Client: Here are the target, an acyl-CoA thioesterase from Eubacteriales, and a 69-residue minibinder.

Target: MGGYRTMNSKKAADSHTVMSEIVLLSSTNGSGRLFGGQIMSWMDIAGAICAKRHCGCEVVTVSVDHLSFIKPAMPNDVVVLTADLESVGNTSMKIRITAEIEPLGAGGTNERMLTSEAYFTYVAIGPDGRKHTVPRLEK

Starting binder: SVEDRLEAFARAAVFLVFRDDPDDYEVVVVPLSEDEYFVEAVGPTSTFRAEVDPDAVGGDDAGRPYRRR

The two are predicted to dock like this:
Amino acid sequence: MGGYRTMNSKKAADSHTVMSEIVLLSSTNGSGRLFGGQIMSWMDIAGAICAKRHCGCEVVTVSVDHLSFIKPAMPNDVVVLTADLESVGNTSMKIRITAEIEPLGAGGTNERMLTSEAYFTYVAIGPDGRKHTVPRLEK
Amino acid sequence: SVEDRLEAFARAAVFLVFRDDPDDYEVVVVPLSEDEYFVEAVGPTSTFRAEVDPDAVGGDDAGRPYRRR
Repeated sequence: MGGYRTMNSKKAADSHTVMSEIVLLSSTNGSGRLFGGQIMSWMDIAGAICAKRHCGCEVVTVSVDHLSFIKPAMPNDVVVLTADLESVGNTSMKIRITAEIEPLGAGGTNERMLTSEAYFTYVAIGPDGRKHTVPRLEK
Repeated sequence: SVEDRLEAFARAAVFLVFRDDPDDYEVVVVPLSEDEYFVEAVGPTSTFRAEVDPDAVGGDDAGRPYRRR
């Protein structure tokens, strides 16, 4: 090694991911609520981006745990998805994902309202199609 | 029924998140209380688990394409 120890590690902040979506009428059911599958897909995308930022390779989702739904989202709501790396294994990344409704209106005193939260676990997949080791997580 | 909606929700998660065939998953829906249900889908490579108020999950009705499996 040269003047540095060669350490494959990254901070959680390096992979922090924020994704914003607008609820389209086509994404709602007859009651005017966002389909649960749509929000799950958005959460998975935000988490996959976070996981890819950490590991630098393809990922697959292997589990969803501690999923809660607190509020349904409505047409024209802005939903903000936030993904943060919580912990890593040898080839796996556990990512906390939140979805929040951002109330954008006149007057501007806008507190985001949590609508869903879950932990998604991703596994890094190398070019050979096999599990790939991931960088260690530092504080 | 509530159980049918929650099963459809779990199957949607398998299709959309795991990119896998929901028919290969064992789906279990268990009432825990009036407003809380345990929902689980366990398959060959992936696992989905949730404890949800069915009124908070939103509408995942029969018209969505990902239910065709």

How does the binder sit?

Consultant: All structures and binding outcomes here are predictions from a modeled interface, not measurements. The binder's third strand pairs with a target strand at Val62 and Val64, and binder Arg49 forms a salt bridge with target Asp65. On the binder's first helix, Phe9, Ala13, Leu16, Val17 and Phe18 cover a largely nonpolar target surface around Met40. A binder loop reaches target Asn29, Arg33, Phe69 and Ile70. Each variant changes the binder and is compared with the reference, the best design so far.

Client: Take E51N. In the third strand, Glu51 grazes target Leu67 and Ser68.

Consultant: Predicted affinity is essentially unchanged, so the starting design remains the reference. Asn51 makes a backbone hydrogen bond with target Leu67, but such a bond needs no particular side chain.

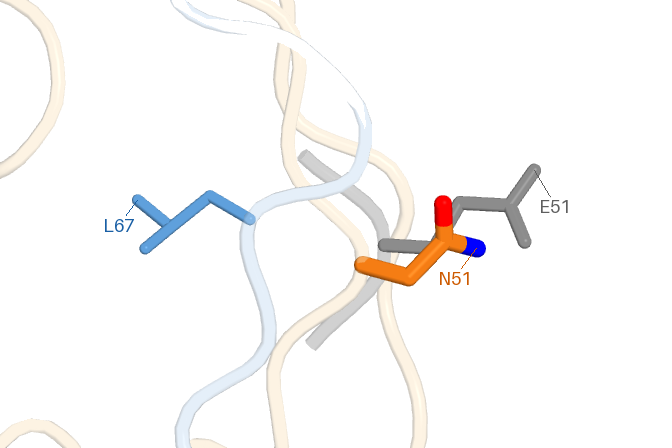
E51N beside target Leu67, with the old side chain gray, the new one orange and target residues blue. Each close-up shows one of several predicted models, with close polar atoms joined by dashes; only those that persist from model to model count as bonds in the text.

Client: What about V52I? Val52, next along the strand, only brushes target Leu67 and Phe69.

Consultant: Predicted affinity rises, and this becomes the reference. Ile52 rests against target Phe69. Its extra carbon probably closes a gap to the ring while keeping the branched shape that suits a strand.

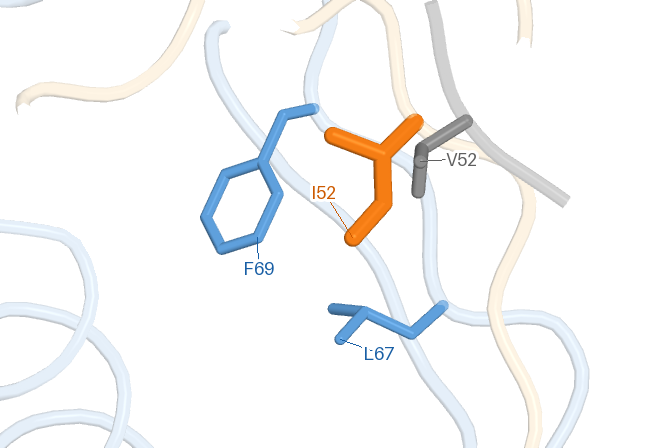
V52I with target Leu67 and Phe69.

Client: And A50V, where the strand's Ala50 lies against target Leu67?

Consultant: That is a large predicted loss. Val50 still meets Leu67, but the binder moves, losing hydrogen bonds to target Leu67 and Arg33 and a contact with Ile70. There seems to be too little room for a branched side chain.

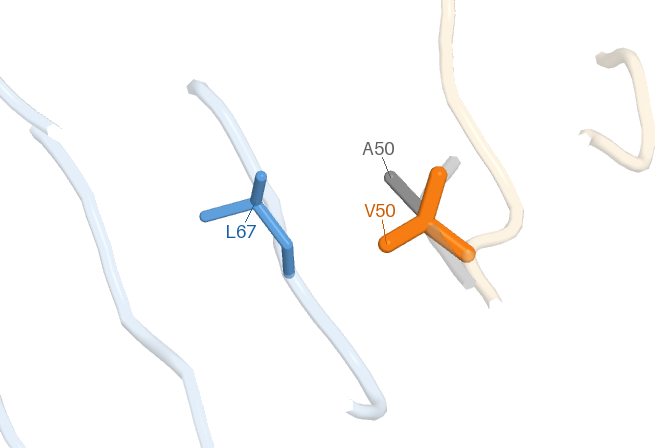
A50V with target Leu67.

Client: Suppose A50Y comes with G58Q. Ala50 touches target Leu67, and the loop's Gly58 has backbone bonds to target Leu34 and Gly36.

Consultant: The variant ranks far worse. Tyr50 keeps the Leu67 contact, and Gln58 finds new partners, including target Phe69, Pro72 and Thr115, but binder Thr47 loses its pairing with target Val62 and Val64. Either larger residue might pry that end of the strand away.

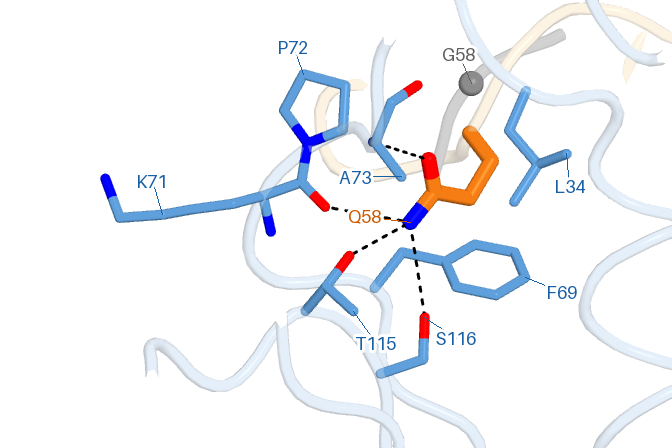
G58Q, with the old binder laid onto the new pose, near target Leu34, Phe69, Pro72 and Thr115.

Client: What does R49A do? Arg49 bonds through its backbone to target Val64 and Leu67, besides bridging to Asp65.

Consultant: It is predicted to destabilize the complex. Ala49 retains only the Val64 bond, and binder Tyr66 leaves target Gly37. Losing the charge pair is a likely cause, though the strand pairing also thins.

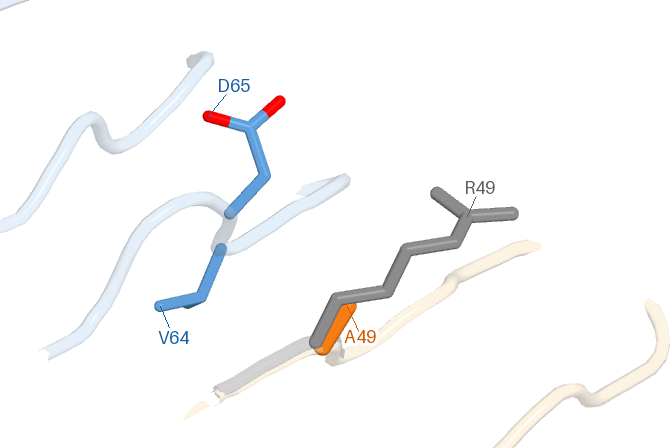
R49A with target Val64 and Asp65.

Client: Consider T47L with R64L. The strand's Thr47 pairs with target Val62 and Val64, and the binder's loop residue Arg64 leans on target Phe35.

Consultant: Predicted affinity falls. Leu47 preserves the pairing, but binder Leu64 has no lasting contact, and binder Tyr66 slips off target Gly37. A looser loop could be responsible, though the two changes can't be separated.

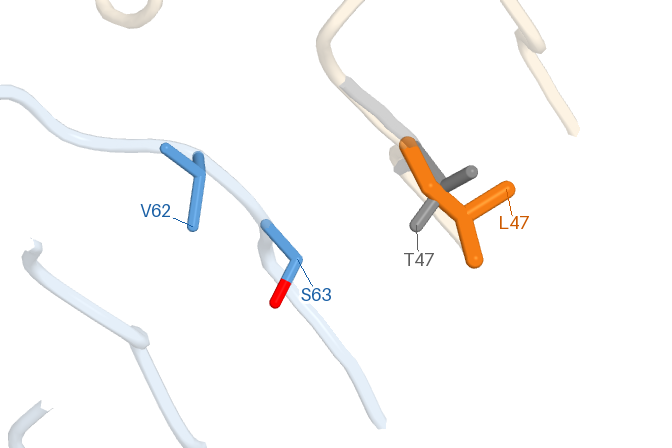
T47L with target Val62 and Ser63.

Client: How does A50I fare at the alanine facing target Leu67?

Consultant: Predicted affinity falls sharply. Ile50 touches Leu67, but the binder is displaced: its Phe48, Ala56 and Val57 lose target Leu67, Ile70 and Phe69, respectively. As with valine, added bulk appears to cost the neighbors their fit.

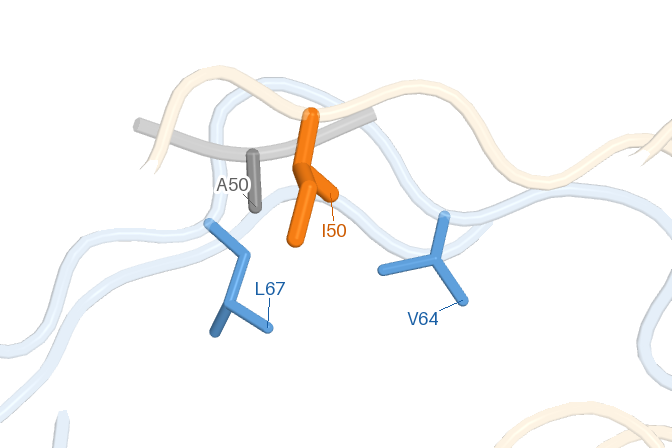
A50I with target Val64 and Leu67.

Client: Now T47R with D53N. Thr47 pairs with the target strand, while the loop's Asp53 skims target Phe69.

Consultant: Together they rank worse. Arg47 keeps the pairing and adds a salt bridge to target Asp65, and Asn53 stays peripheral. Binder Val57 gains a backbone bond to target Gly36, while binder Tyr66 loses target Gly37. These contacts don't clearly explain the result.

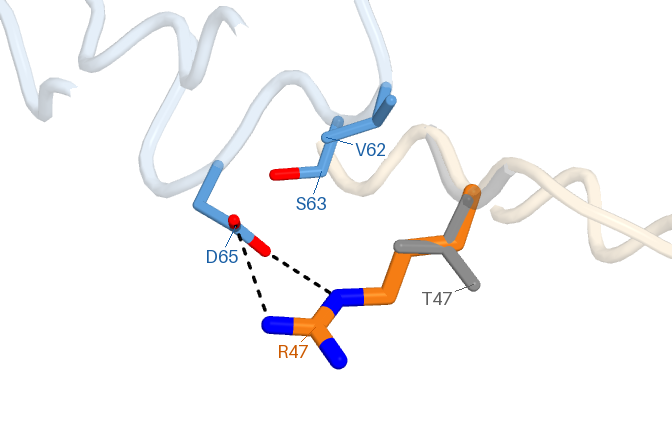
T47R with target Val62, Ser63 and Asp65.

Client: And T47G with G58S? The old residues make backbone bonds, Thr47 to target Val62 and Val64, Gly58 to target Leu34 and Gly36.

Consultant: The pair gives a predicted loss. Gly47 holds only Val64, Ser58 disengages, and the binder's helix loses contacts with target Leu67 and Phe120. Glycine may make the strand too flexible, or the loop may need a backbone shape that serine disfavors.

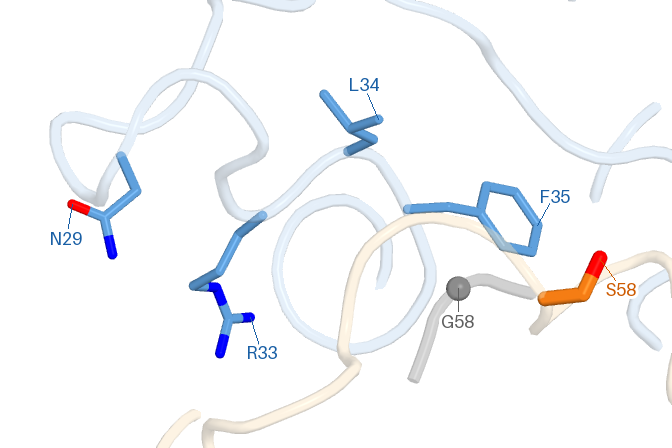
G58S with target Asn29, Arg33, Leu34 and Phe35.

Client: What of A50S with A56V? Ala50 meets target Leu67, and the loop's Ala56 meets target Phe69, Ile70 and Lys71.

Consultant: This ranks about level, so the reference stands. Ser50 keeps its contact and hydrogen-bonds to the Leu67 backbone, while Val56 trades target Ile70 for Pro72. Serine is probably small enough to fit, although the changes could offset each other.

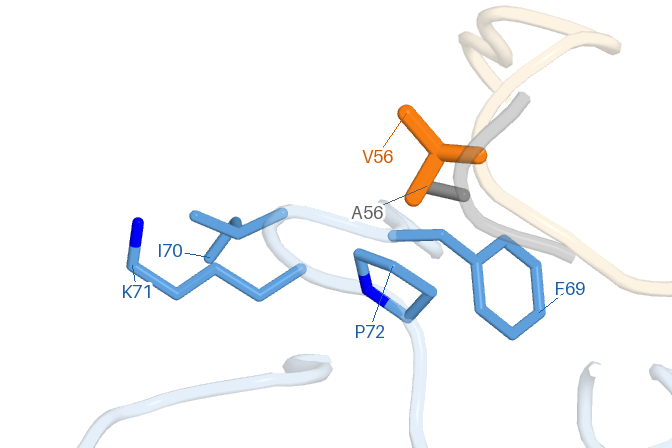
A56V with target Phe69, Ile70, Lys71 and Pro72.

Client: On the helix, Val17 nestles among target Met40, Asp44, Thr61 and Phe120. What happens with V17N?

Consultant: The predicted loss is large, and the binder can't be placed reliably, so new contacts are unknown. Plausibly, this partly greasy pocket can't repay the cost of stripping water from an amide.

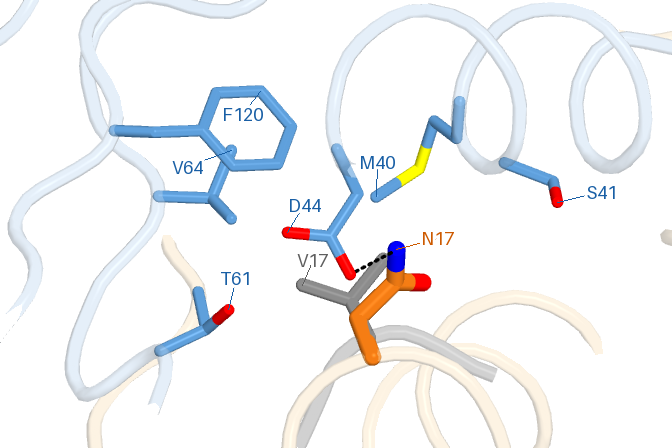
V17N with target Met40, Asp44, Thr61 and Phe120.

Client: Then V17Y with Y66H, altering that pocket residue and a binder loop tyrosine that touches target Phe35 and Gly37?

Consultant: They are predicted to destabilize the complex greatly. Tyr17 hydrogen-bonds to the backbone of target Gly37 and Ser41 but gives up Thr61 and Phe120, and binder His66 makes no stable contact. Binder Phe9 and Leu16 lose contacts too. The ring at 17 may be too big, though both changes could contribute.

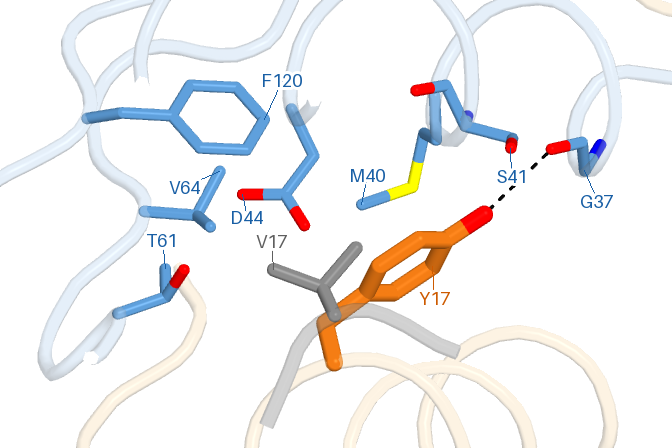
V17Y with target Gly37, Met40, Ser41, Thr61 and Phe120.

Client: How about F48L with A62E? The strand's Phe48 contacts target Met40, Val64 and Leu67, while the binder's loop residue Ala62 has no regular partner.

Consultant: Predicted affinity rises, making this the reference. Leu48 touches only target Val64, binder Glu62 stays free, and contacts with target Val62 and Gly37 disappear elsewhere. Leucine might ease crowding, but the contacts don't explain the gain, and neither change can claim it alone.

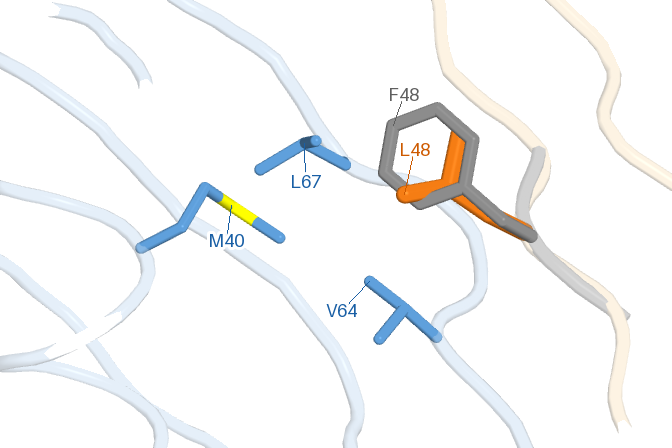
F48L with target Met40, Val64 and Leu67.

Client: Take R49S with A50P. Arg49 now pairs with target Val64, His66 and Leu67 and bridges to Asp65, and Ala50 sits against Leu67.

Consultant: The variant ranks far worse, with no trustworthy binding arrangement. Serine can't supply the salt bridge, and proline lacks a backbone NH and tends to distort strands, so both could undermine the pairing.

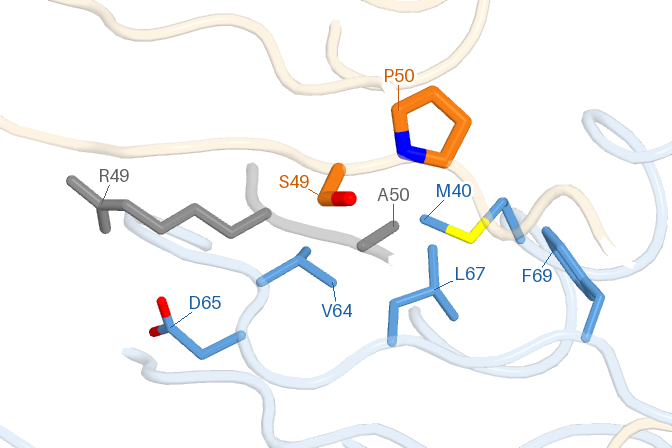
R49S and A50P, with the variant laid onto the earlier design's pose, near target Val64, Asp65 and Leu67.

Client: What about A13E? In the reference, the helix's Ala13 lightly touches target Met40.

Consultant: Predicted affinity drops steeply. Glu13 presses against Met40, while binder Leu16, Val17 and Gly58 lose target Gly37, Phe120 and Leu34, respectively. A longer, charged side chain on this nonpolar surface probably unseats the helix.

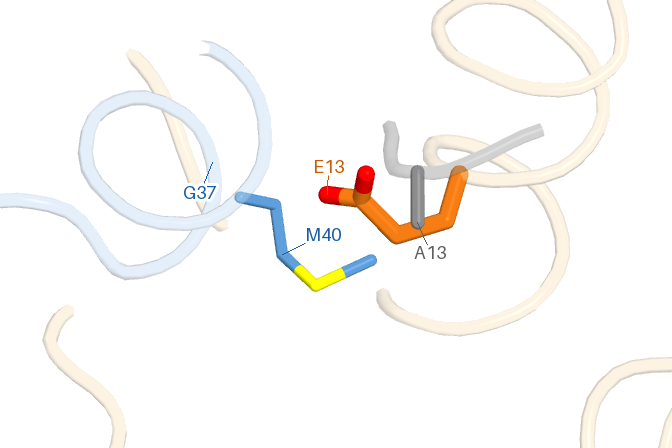
A13E with target Gly37 and Met40.

Client: And R49Y with A56P? Arg49 provides strand pairing and the bridge to target Asp65, and Ala56 touches target Phe69, Ile70 and Lys71.

Consultant: A large predicted loss follows. Tyr49 keeps the pairing and meets Asp65 without a charge pair, and Pro56 contacts target Lys71 and Pro72. The binder repositions, losing links to target Arg33, Phe69 and Phe120. A stiffened loop may compound the missing salt bridge.

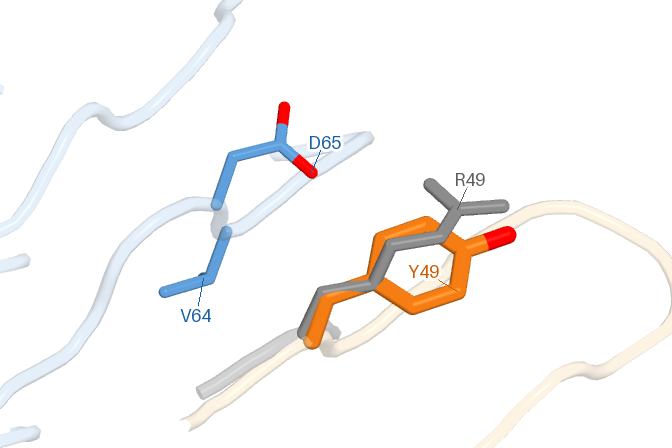
R49Y with target Val64 and Asp65.

Client: Consider T47S with G63A. Thr47 pairs with target Val62 and Val64, and the binder's loop residue Gly63 has no consistent contact.

Consultant: They are predicted to stabilize the complex, and both enter the reference. Ser47 makes the same bonds and binder Ala63 stays clear of the target, so the contacts offer no explanation. Alanine might steady the loop, but neither change is seen alone.

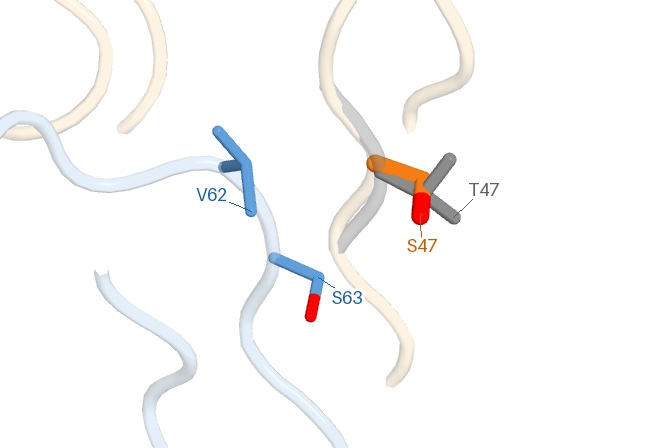
T47S with target Val62 and Ser63.

Client: What does R49I do to the arginine that pairs with the target strand and bridges to target Asp65?

Consultant: It ranks worse. Ile49 keeps all the backbone bonds but loses the salt bridge, and a new one between binder Arg19 and target Asp44 doesn't compensate. Together with R49A, this suggests that the charge pair itself matters.

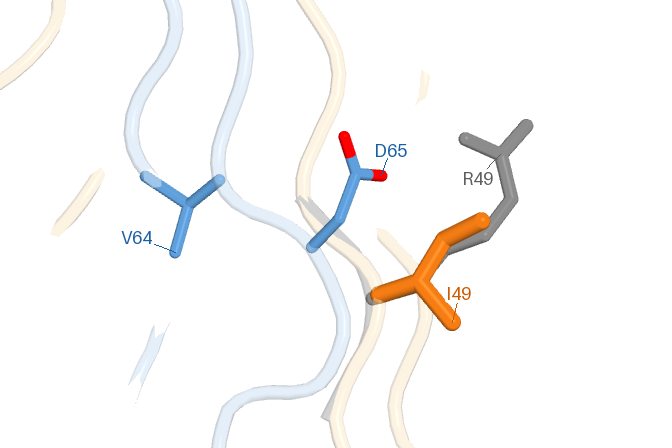
R49I with target Val64 and Asp65.

Client: And F9M with V17M on the helix? Phe9 covers target Gly36, Met40, Leu67 and Phe69, and Val17 meets target Met40, Asp44, Thr61 and Phe120.

Consultant: Predicted affinity falls a long way. Met9 loses target Leu67, Met17 trades target Thr61 for Val64, and binder Gly58 loses its bond to target Gly36. Both replacements are nonpolar, so shape or flexibility is the likelier problem, at either site or both.

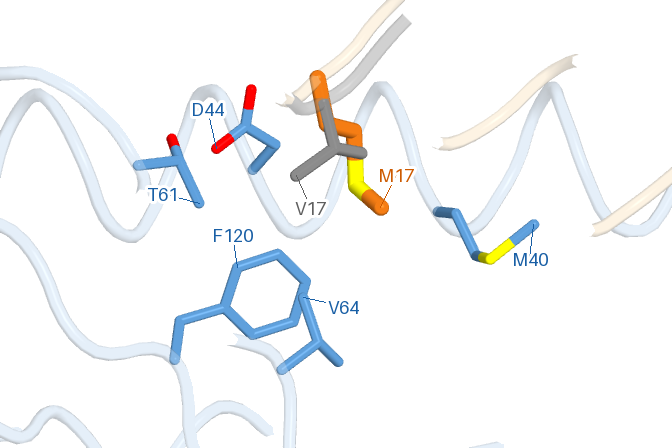
V17M with target Met40, Asp44, Thr61, Val64 and Phe120.

Client: Which design comes out best overall?

Consultant: The one carrying T47S, F48L, V52I, A62E and G63A. It ranks far better than the start, and its predicted interface is confident.

Final binder: SVEDRLEAFARAAVFLVFRDDPDDYEVVVVPLSEDEYFVEAVGPTSSLRAEIDPDAVGGDDEARPYRRR

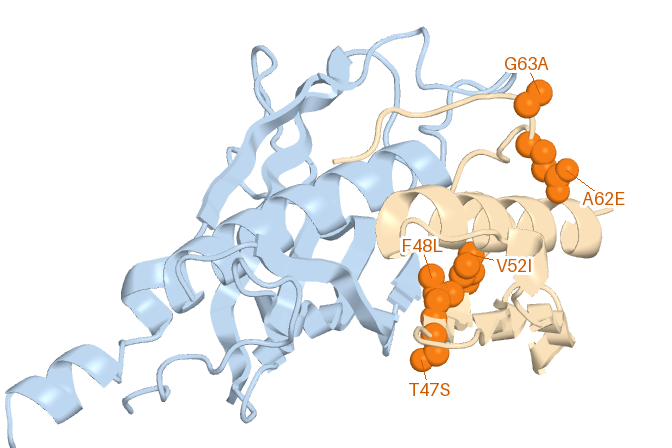
The final complex, with the target pale blue, the binder pale orange and side chains that differ from the start as orange spheres.

Client: So what does this target want from a binder?

Consultant: The predictions favor a strand whose positions 47, 49 and 51 pair with the target backbone from Val62 to Leu67. They favor arginine at 49 opposite target Asp65, a small residue at 50 against target Leu67, and isoleucine at 52 against target Phe69. Binder Ser47 and Leu48 fit, though each arrives with a second change.

On the binder's helix, they favor a small uncharged residue at 13 and compact, nonpolar valine at 17, near target Met40 and Phe120. With less direct evidence, they favor keeping binder Phe9 over the nonpolar patch and binder Gly58 beside target Leu34 and Gly36.

They argue against bulk at binder position 50, glutamate at 13, asparagine at 17 and losing Arg49, and more tentatively against proline at 50 or 56 and larger residues at 17. A new hydrogen bond or salt bridge is no assurance of a predicted gain, especially when existing contacts give way.